# Mutations in a minibinder against LptE

The target was the LPS assembly lipoprotein LptE from Aliamphritea.

Target sequence: MTHLSARTFSLHKLFAMTVMALFLSACGFQLKGIVSLDESLKLAVINKTGQGSYSVFRPLERNLEANGVKLVGNVAANYQINLLEERQERRTSTISSSNSVDEYELRTSITFEILDRNNEIVVAPQTLRLNRTYDYDANAQTASDAEESQLRTEMSERLADQIVRIYSAIKPAQ

Starting minibinder sequence: SYNYYYNQIKPFITPQDPAEFFLGAMEAGRNGDDPDATFEELFEKAMEGKDFSDEEREKARQGMRDYFMMIYQQAQQQ

A model of the two together, with the target as the first chain:
Amino acid sequence: MTHLSARTFSLHKLFAMTVMALFLSACGFQLKGIVSLDESLKLAVINKTGQGSYSVFRPLERNLEANGVKLVGNVAANYQINLLEERQERRTSTISSSNSVDEYELRTSITFEILDRNNEIVVAPQTLRLNRTYDYDANAQTASDAEESQLRTEMSERLADQIVRIYSAIKPAQ
Amino acid sequence: SYNYYYNQIKPFITPQDPAEFFLGAMEAGRNGDDPDATFEELFEKAMEGKDFSDEEREKARQGMRDYFMMIYQQAQQQ
């Protein structure tokens, strides 16, 4: 067919504009859904205080890198994310009528601050907290232990996500 | 918020003082230590080697005590 009718040409234009709008919506959604970091925020270091391990450390690294932050040393970094203290506790939440544990509560807290490259405070020291309960069954200890482990992993990932949200919201000095 | 308290005391401290002060107040609140005695200990440590007038020290004390009590009370909820 060597000639396009006015309807055929209009239909092709409508399809092309619809496809273009879908791509623009995807790009716009990605920009809003992906943290659009100031260039200075793209260079950071994570520091740990003391000899303790920090369960949030690896999740924090991964989440920062997924958001376009390059993790470097203290000399090259524009910002220092300092992990000051992490506490992990398990407490009895509920006891059955037979005086056995029915539920545990997991508590995790992370205390952190953020400094700039001049060691000036950008985010003053603060503590983030999460609590989770899980059912305990002494007759199914392996399953209860696995649930605790999964919750501890999820809690560390959630706390790391909260730190990244605070980091990403920093307004660099002019 | 925490930055508000920091900005009030910033002229009187070094960048390292807020972290040590914060952790000390948290520990005291968790343990139920005497808040007045603990505050004075942390305050004197923060003032070590600083040459402030009595007027400057009392302004610093007032701001740092408010910061301490906020942290201490939050830690007691744990």

All structures and binding outcomes below were computed, and none came from an experiment.

## Step 1: E to Q at position 56

Mutating the binder from E to Q at position 56 was predicted to improve binding. This helix 4 residue made no lasting contact with the target in either form. The mutation removed a negative charge with little change in size, but the contacts did not explain the gain. Q56 entered the working design.

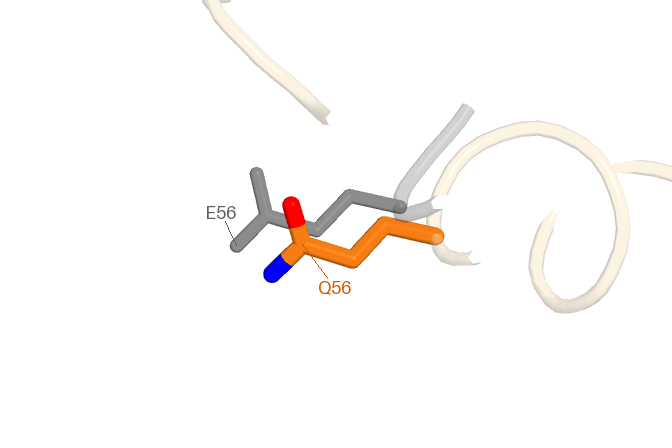
E to Q at binder position 56, with the old side chain gray and the new one orange; target residues, blue in close-ups, are too distant to appear here. Dashes in these pictures mark polar contacts in a single prediction; the text follows the consensus of the predictions, so the two can differ.

## Step 2: M to Y at position 26 and R to E at position 30

Together, M to Y at position 26 and R to E at position 30 gave a large predicted loss. In helix 2, M26 had rested against target T127, while R30 had formed a salt bridge with target E85 and lain against the similarly charged target R87. The variant could not be placed reliably on the target. A bulky ring at 26 or an acid facing target E85 might have been responsible, but the effects were not separated. Neither mutation was kept.

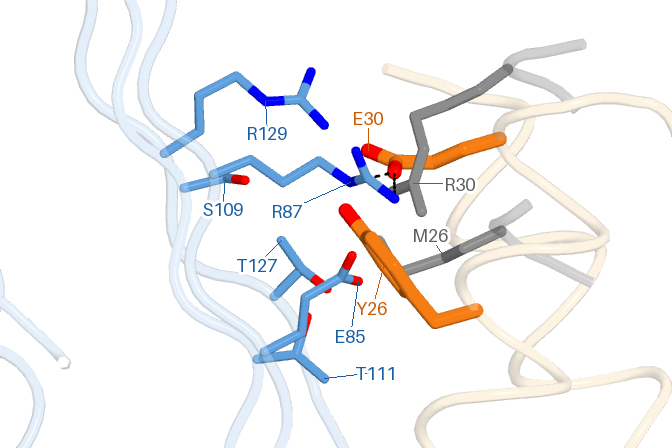
M to Y at position 26 and R to E at position 30, with target E85, R87, S109, T111, T127 and R129.

## Step 3: R to Q at position 30

On its own, R to Q at position 30 was computed to be highly unfavorable. Neutral glutamine could not reproduce the salt bridge to target E85 and offered a shorter chain to lie along target R87. Either might have mattered, but no dependable bound arrangement emerged to show which. R30 stayed.

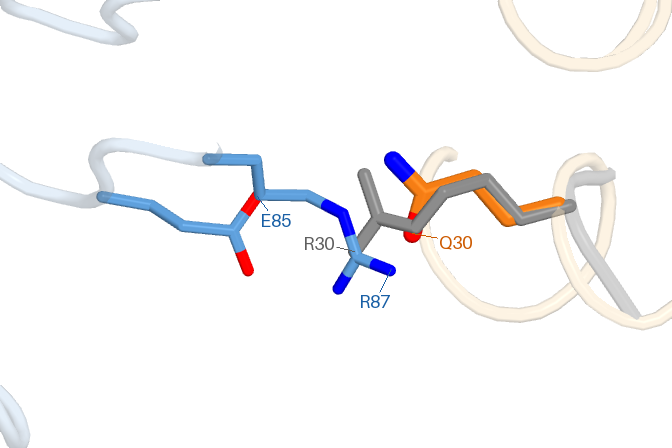
R to Q at position 30, overlaid on the earlier design's pose, with target E85 and R87.

## Step 4: D to E at position 17 and M to N at position 26

The variant with D to E at position 17 and M to N at position 26 was expected to be a much stronger binder. Position 17, in helix 2, had no persistent target contact before or after. At position 26, the contact between methionine and target T127 gave way to a hydrogen bond between asparagine and target R129. Elsewhere, binder Q16 gained a hydrogen bond to the backbone of target N119, and binder F22 reached target T127.

A small amide plausibly suited this polar patch and left room for F22, while E17 might have influenced the neighboring loop. Neither mutation could be credited alone, and both joined the working design.

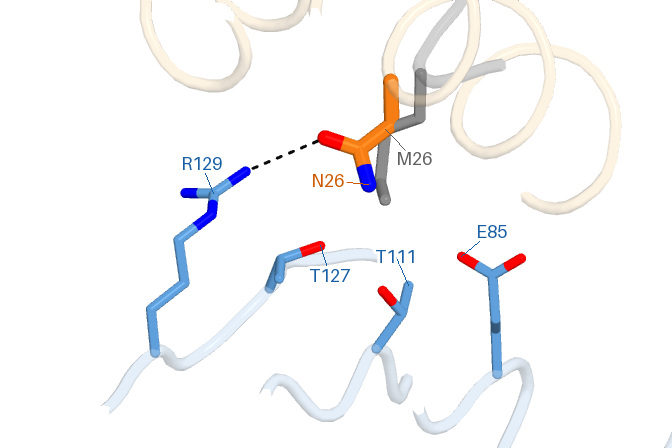
M to N at position 26, with target E85, T111, T127 and R129.

## Step 5: R to L at position 30

The mutation R to L at position 30 was predicted to be tolerated. Leucine gave up the salt bridge to target E85 but still lay against target R87, now without a positive charge beside it. These effects might have cancelled, with leucine providing a nonpolar contact that glutamine could not, although glutamine had been tried in an earlier working design. With no gain, R30 was retained.

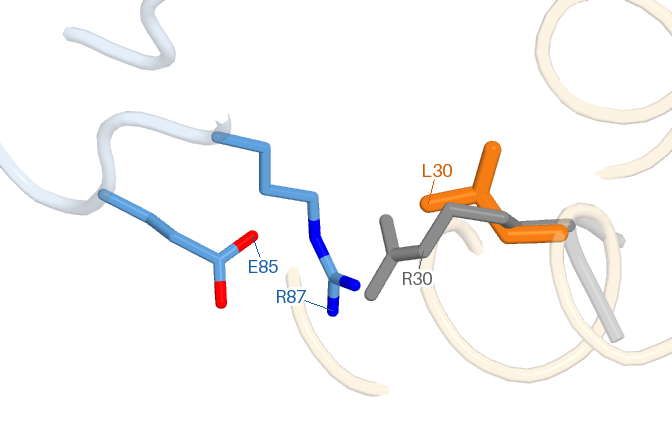
R to L at position 30, with target E85 and R87.

## Step 6: N to W at position 3

Changing N to W at position 3 was predicted to impair binding severely. From helix 1, N3 had hydrogen-bonded to the backbone of target V122 and A124. Tryptophan instead leaned on target I121 and V122. The hydrophobic contact apparently did not compensate for losing a compact amide matched to the exposed backbone of this loop, and the mutation was dropped.

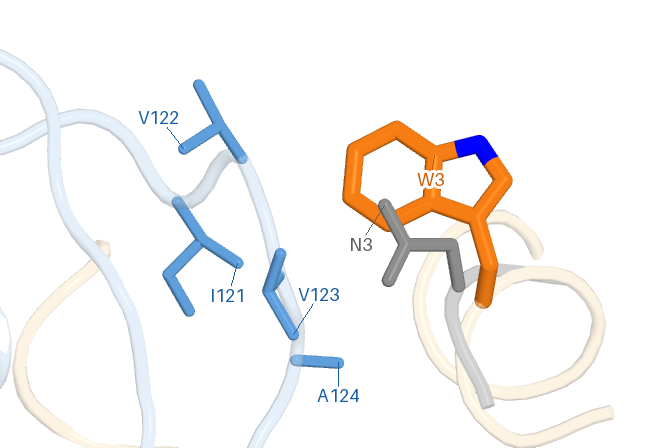
N to W at position 3, with target I121, V122, V123 and A124.

## Step 7: A to V at position 25

The mutation A to V at position 25 was computed to be neutral. Neither side chain at this helix 2 site engaged the target consistently. The adjacent binder N26 acquired a hydrogen bond to target T127, but this brought no overall benefit, and A25 remained.

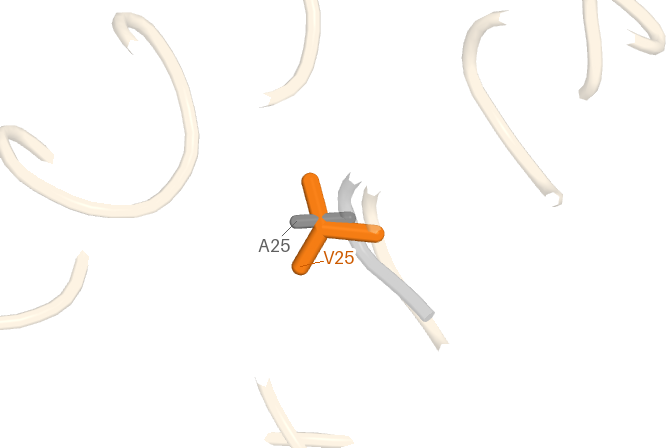
A to V at position 25, with no target residue near enough to be shown.

## Step 8: Y to R at position 6

A large predicted loss followed from Y to R at position 6. The tyrosine, in helix 1, had covered target I121 and A124, whereas the arginine variant had no well-defined placement. A flexible, charged side chain was probably a poor partner for these nonpolar loop residues. The working design kept Y6.

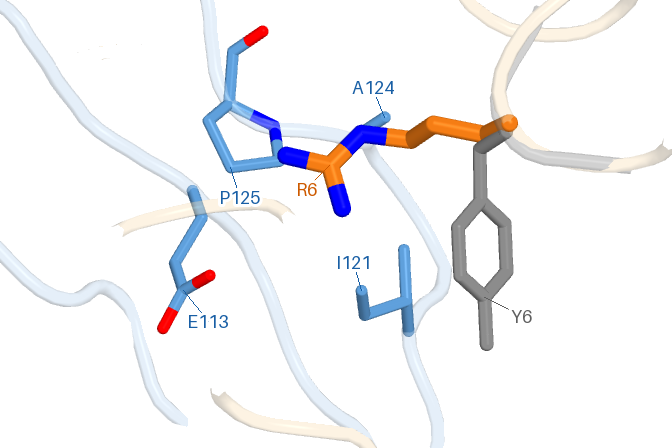
Y to R at position 6, overlaid on the earlier design's pose, with target E113, I121, A124 and P125.

## Step 9: Y to E at position 2

The mutation Y to E at position 2 was predicted to be advantageous. Both residues sat against target Q126 from helix 1, so that contact did not require an aromatic ring. Glutamate might have helped by complementing the dipole at the start of the helix, but the unchanged contact offered no explanation. E2 was carried forward.

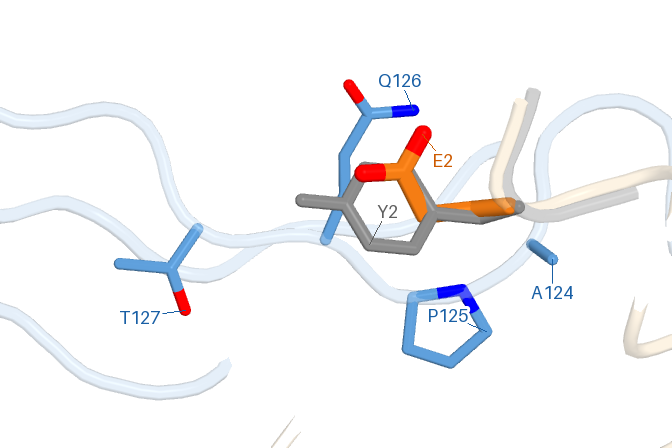
Y to E at position 2, with target A124, P125, Q126 and T127.

## Step 10: Y to R at position 6 and A to L at position 19

Combining Y to R at position 6 with A to L at position 19 was predicted to be very damaging. Y6 had contacted target I121 and A124, and A19, in helix 2, had fitted against target L84. The variant yielded no trustworthy complex. Because R6 alone had already produced a large loss, the result showed only that L19 did not rescue it. Both mutations were discarded.

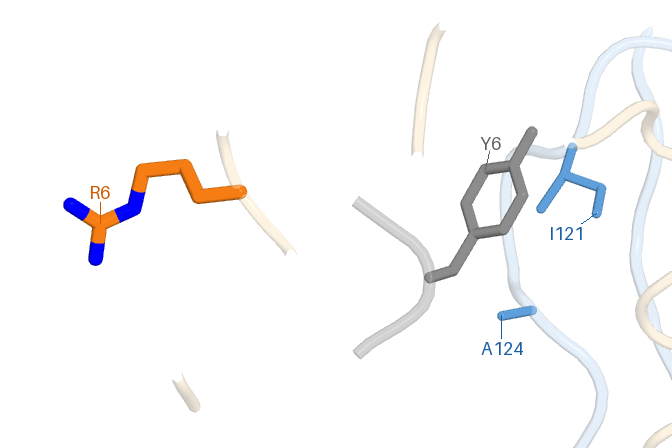
Y to R at position 6 in the double mutant, overlaid on the earlier design's pose, with target I121 and A124.

## Step 11: F to L at position 22 and A to L at position 75

With F to L at position 22 and A to L at position 75, the design was expected to be a far weaker binder. F22, in helix 2, had spanned target T111, P125, Q126 and T127, and leucine no longer reached T127. Position 75, in helix 4, only grazed target R129 in either form. Binder Q16 also lost its hydrogen bond to target N119, and binder A19 and L23 parted from target L84. This suggested a wider shift of the interface, which this step could not assign to either mutation. Neither was adopted.

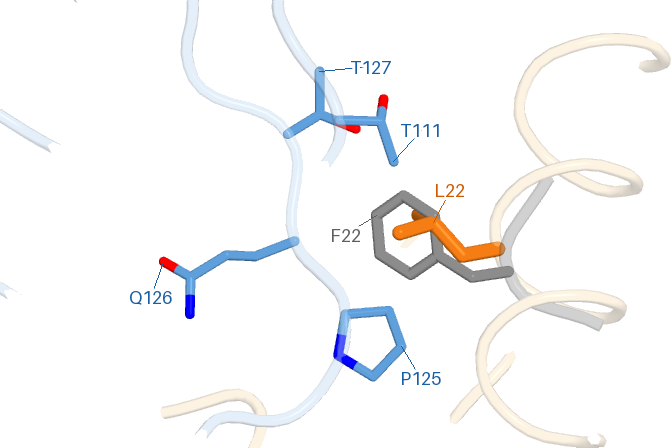
F to L at position 22 in the double mutant, with target T111, P125, Q126 and T127.

## Step 12: Y to V at position 6

Mutating Y to V at position 6 left predicted binding about the same. Valine maintained the contact with target A124 but lost the one with target I121. Set beside the arginine result, this suggested that nonpolar character mattered more here than size or aromaticity. Y6 stayed in the working design.

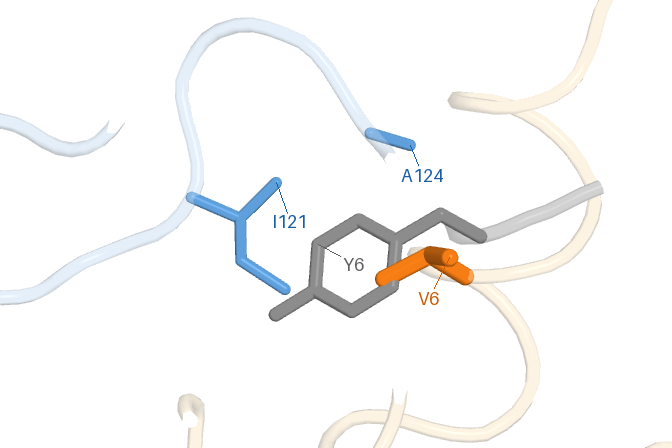
Y to V at position 6, with target I121 and A124.

## Step 13: F to T at position 22

The mutation F to T at position 22 was computed to be strongly unfavorable. The variant's position on the target was uncertain, so its contacts could not be read. Small, polar threonine presumably could not cover the surface that the phenyl ring had occupied across target T111, P125, Q126 and T127. F22 was retained.

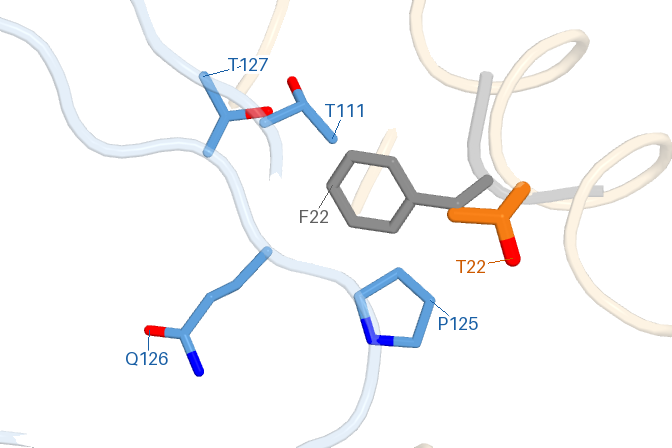
F to T at position 22, overlaid on the earlier design's pose, with target T111, P125, Q126 and T127.

## Step 14: R to K at position 30

Changing R to K at position 30 was predicted to impair binding greatly. Lysine formed a salt bridge with target E89 in place of E85, and it stopped resting on target R87 while its positive charge remained nearby. Arginine and leucine, the residues that fared best here, both lay against R87. That contact therefore seemed more important than positive charge, and the mutation was rejected.

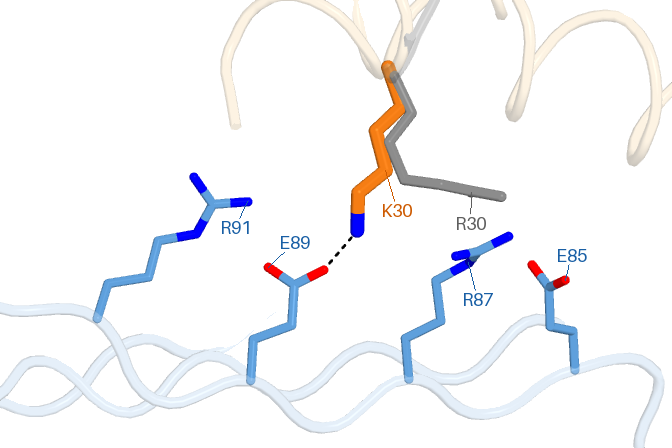
R to K at position 30, with target E85, R87, E89 and R91.

## Step 15: F to L at position 22

Made alone, F to L at position 22 produced a large predicted loss. This time no reliable binding mode was found. The mutation was thus sufficient for a loss like that in step 11, without L75. Hydrophobicity alone appeared inadequate over target T111 and P125 to T127, where a broad, flat ring probably fitted better. The working design was unchanged.

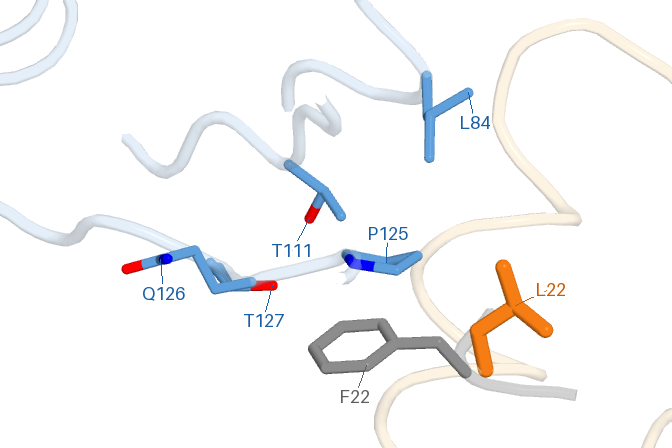
F to L at position 22, with target L84, T111, P125, Q126 and T127.

## Step 16: Q to R at position 16

The mutation Q to R at position 16 was predicted to be highly damaging. From a binder loop, glutamine had hydrogen-bonded to the backbone of target N119, whereas arginine found no stable partner. The missing bond might have contributed, as might the added length and charge. Q16 was kept.

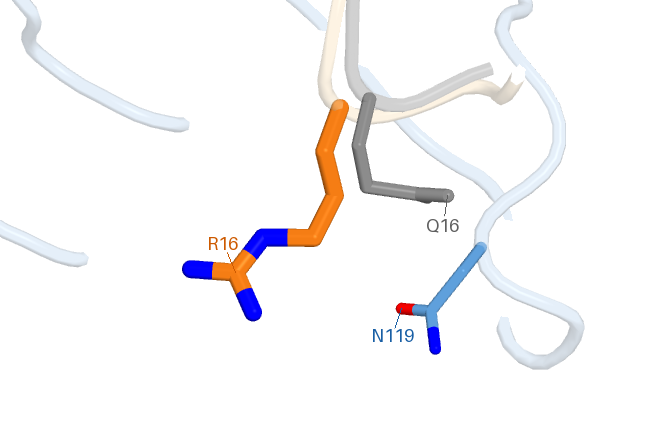
Q to R at position 16, with target N119.

## Step 17: P to N at position 18 and N to L at position 26

Jointly, P to N at position 18 and N to L at position 26 were predicted to be tolerated. P18, in helix 2, had nestled against target I121 and P125, and asparagine kept only I121. L26 exchanged the hydrogen bond to target R129 for glancing contacts with target E85, T111, T127 and R129.

Binder P15 moved from target E120 to I121, and binder E27 approached the similarly charged target E85. Binder Q16 lost its bond to target N119, and binder F22 lost contact with target T127. The contacts did not explain the level outcome, but they suggested that these lost interactions were not essential in every setting. Neither mutation was carried forward.

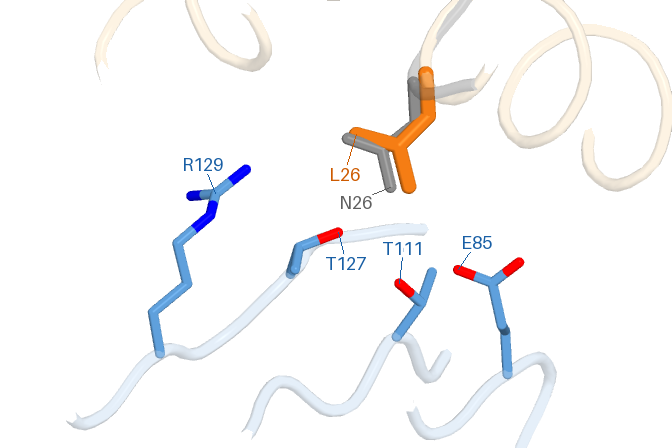
N to L at position 26, with target E85, T111, T127 and R129.

## The final design

The best design was the one reached in step 9, carrying Y to E at position 2, D to E at position 17, M to N at position 26 and E to Q at position 56. It was expected to be a much stronger binder than the starting design, and its interface was predicted with confidence.

Final sequence: SENYYYNQIKPFITPQEPAEFFLGANEAGRNGDDPDATFEELFEKAMEGKDFSDEQREKARQGMRDYFMMIYQQAQQQ

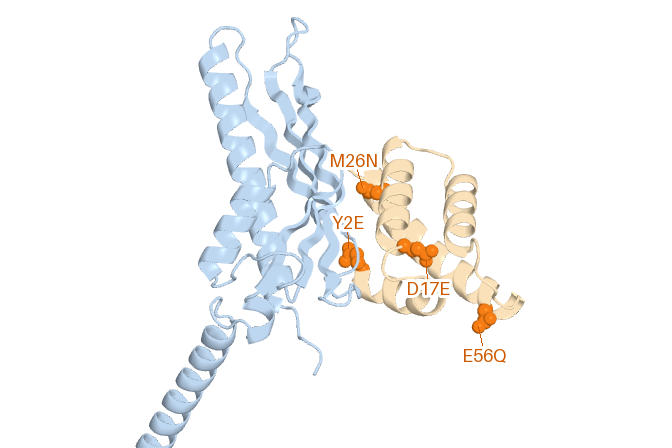
The final complex, with the target pale blue, the binder pale orange and the side chains that differ from the start as orange spheres.

## What the target wanted from a binder

The predictions favored a binder that engaged both the target loop from N119 to P125 and the adjoining strands. Along the loop, they favored amides at binder positions 3 and 16, hydrogen-bonding to the target backbone, and a side chain with nonpolar surface, tyrosine or valine, at position 6.

On the strands, they favored phenylalanine at binder position 22, flanked by A19 and L23 against target L84, and arginine or leucine at position 30 lying along target R87. Asparagine at binder position 26, facing target R129, was favored together with E17, although leucine was tolerated there alongside N18. Binder E2 and Q56 each brought a predicted gain that the contacts left unexplained.

The predictions argued against tryptophan at binder position 3, arginine at 6 or 16, leucine or threonine at 22, glutamine or lysine at 30, and Y26 paired with E30. Even conservative mutations at positions 22 and 30 carried large predicted losses, suggesting that side-chain shape mattered there beyond chemical class.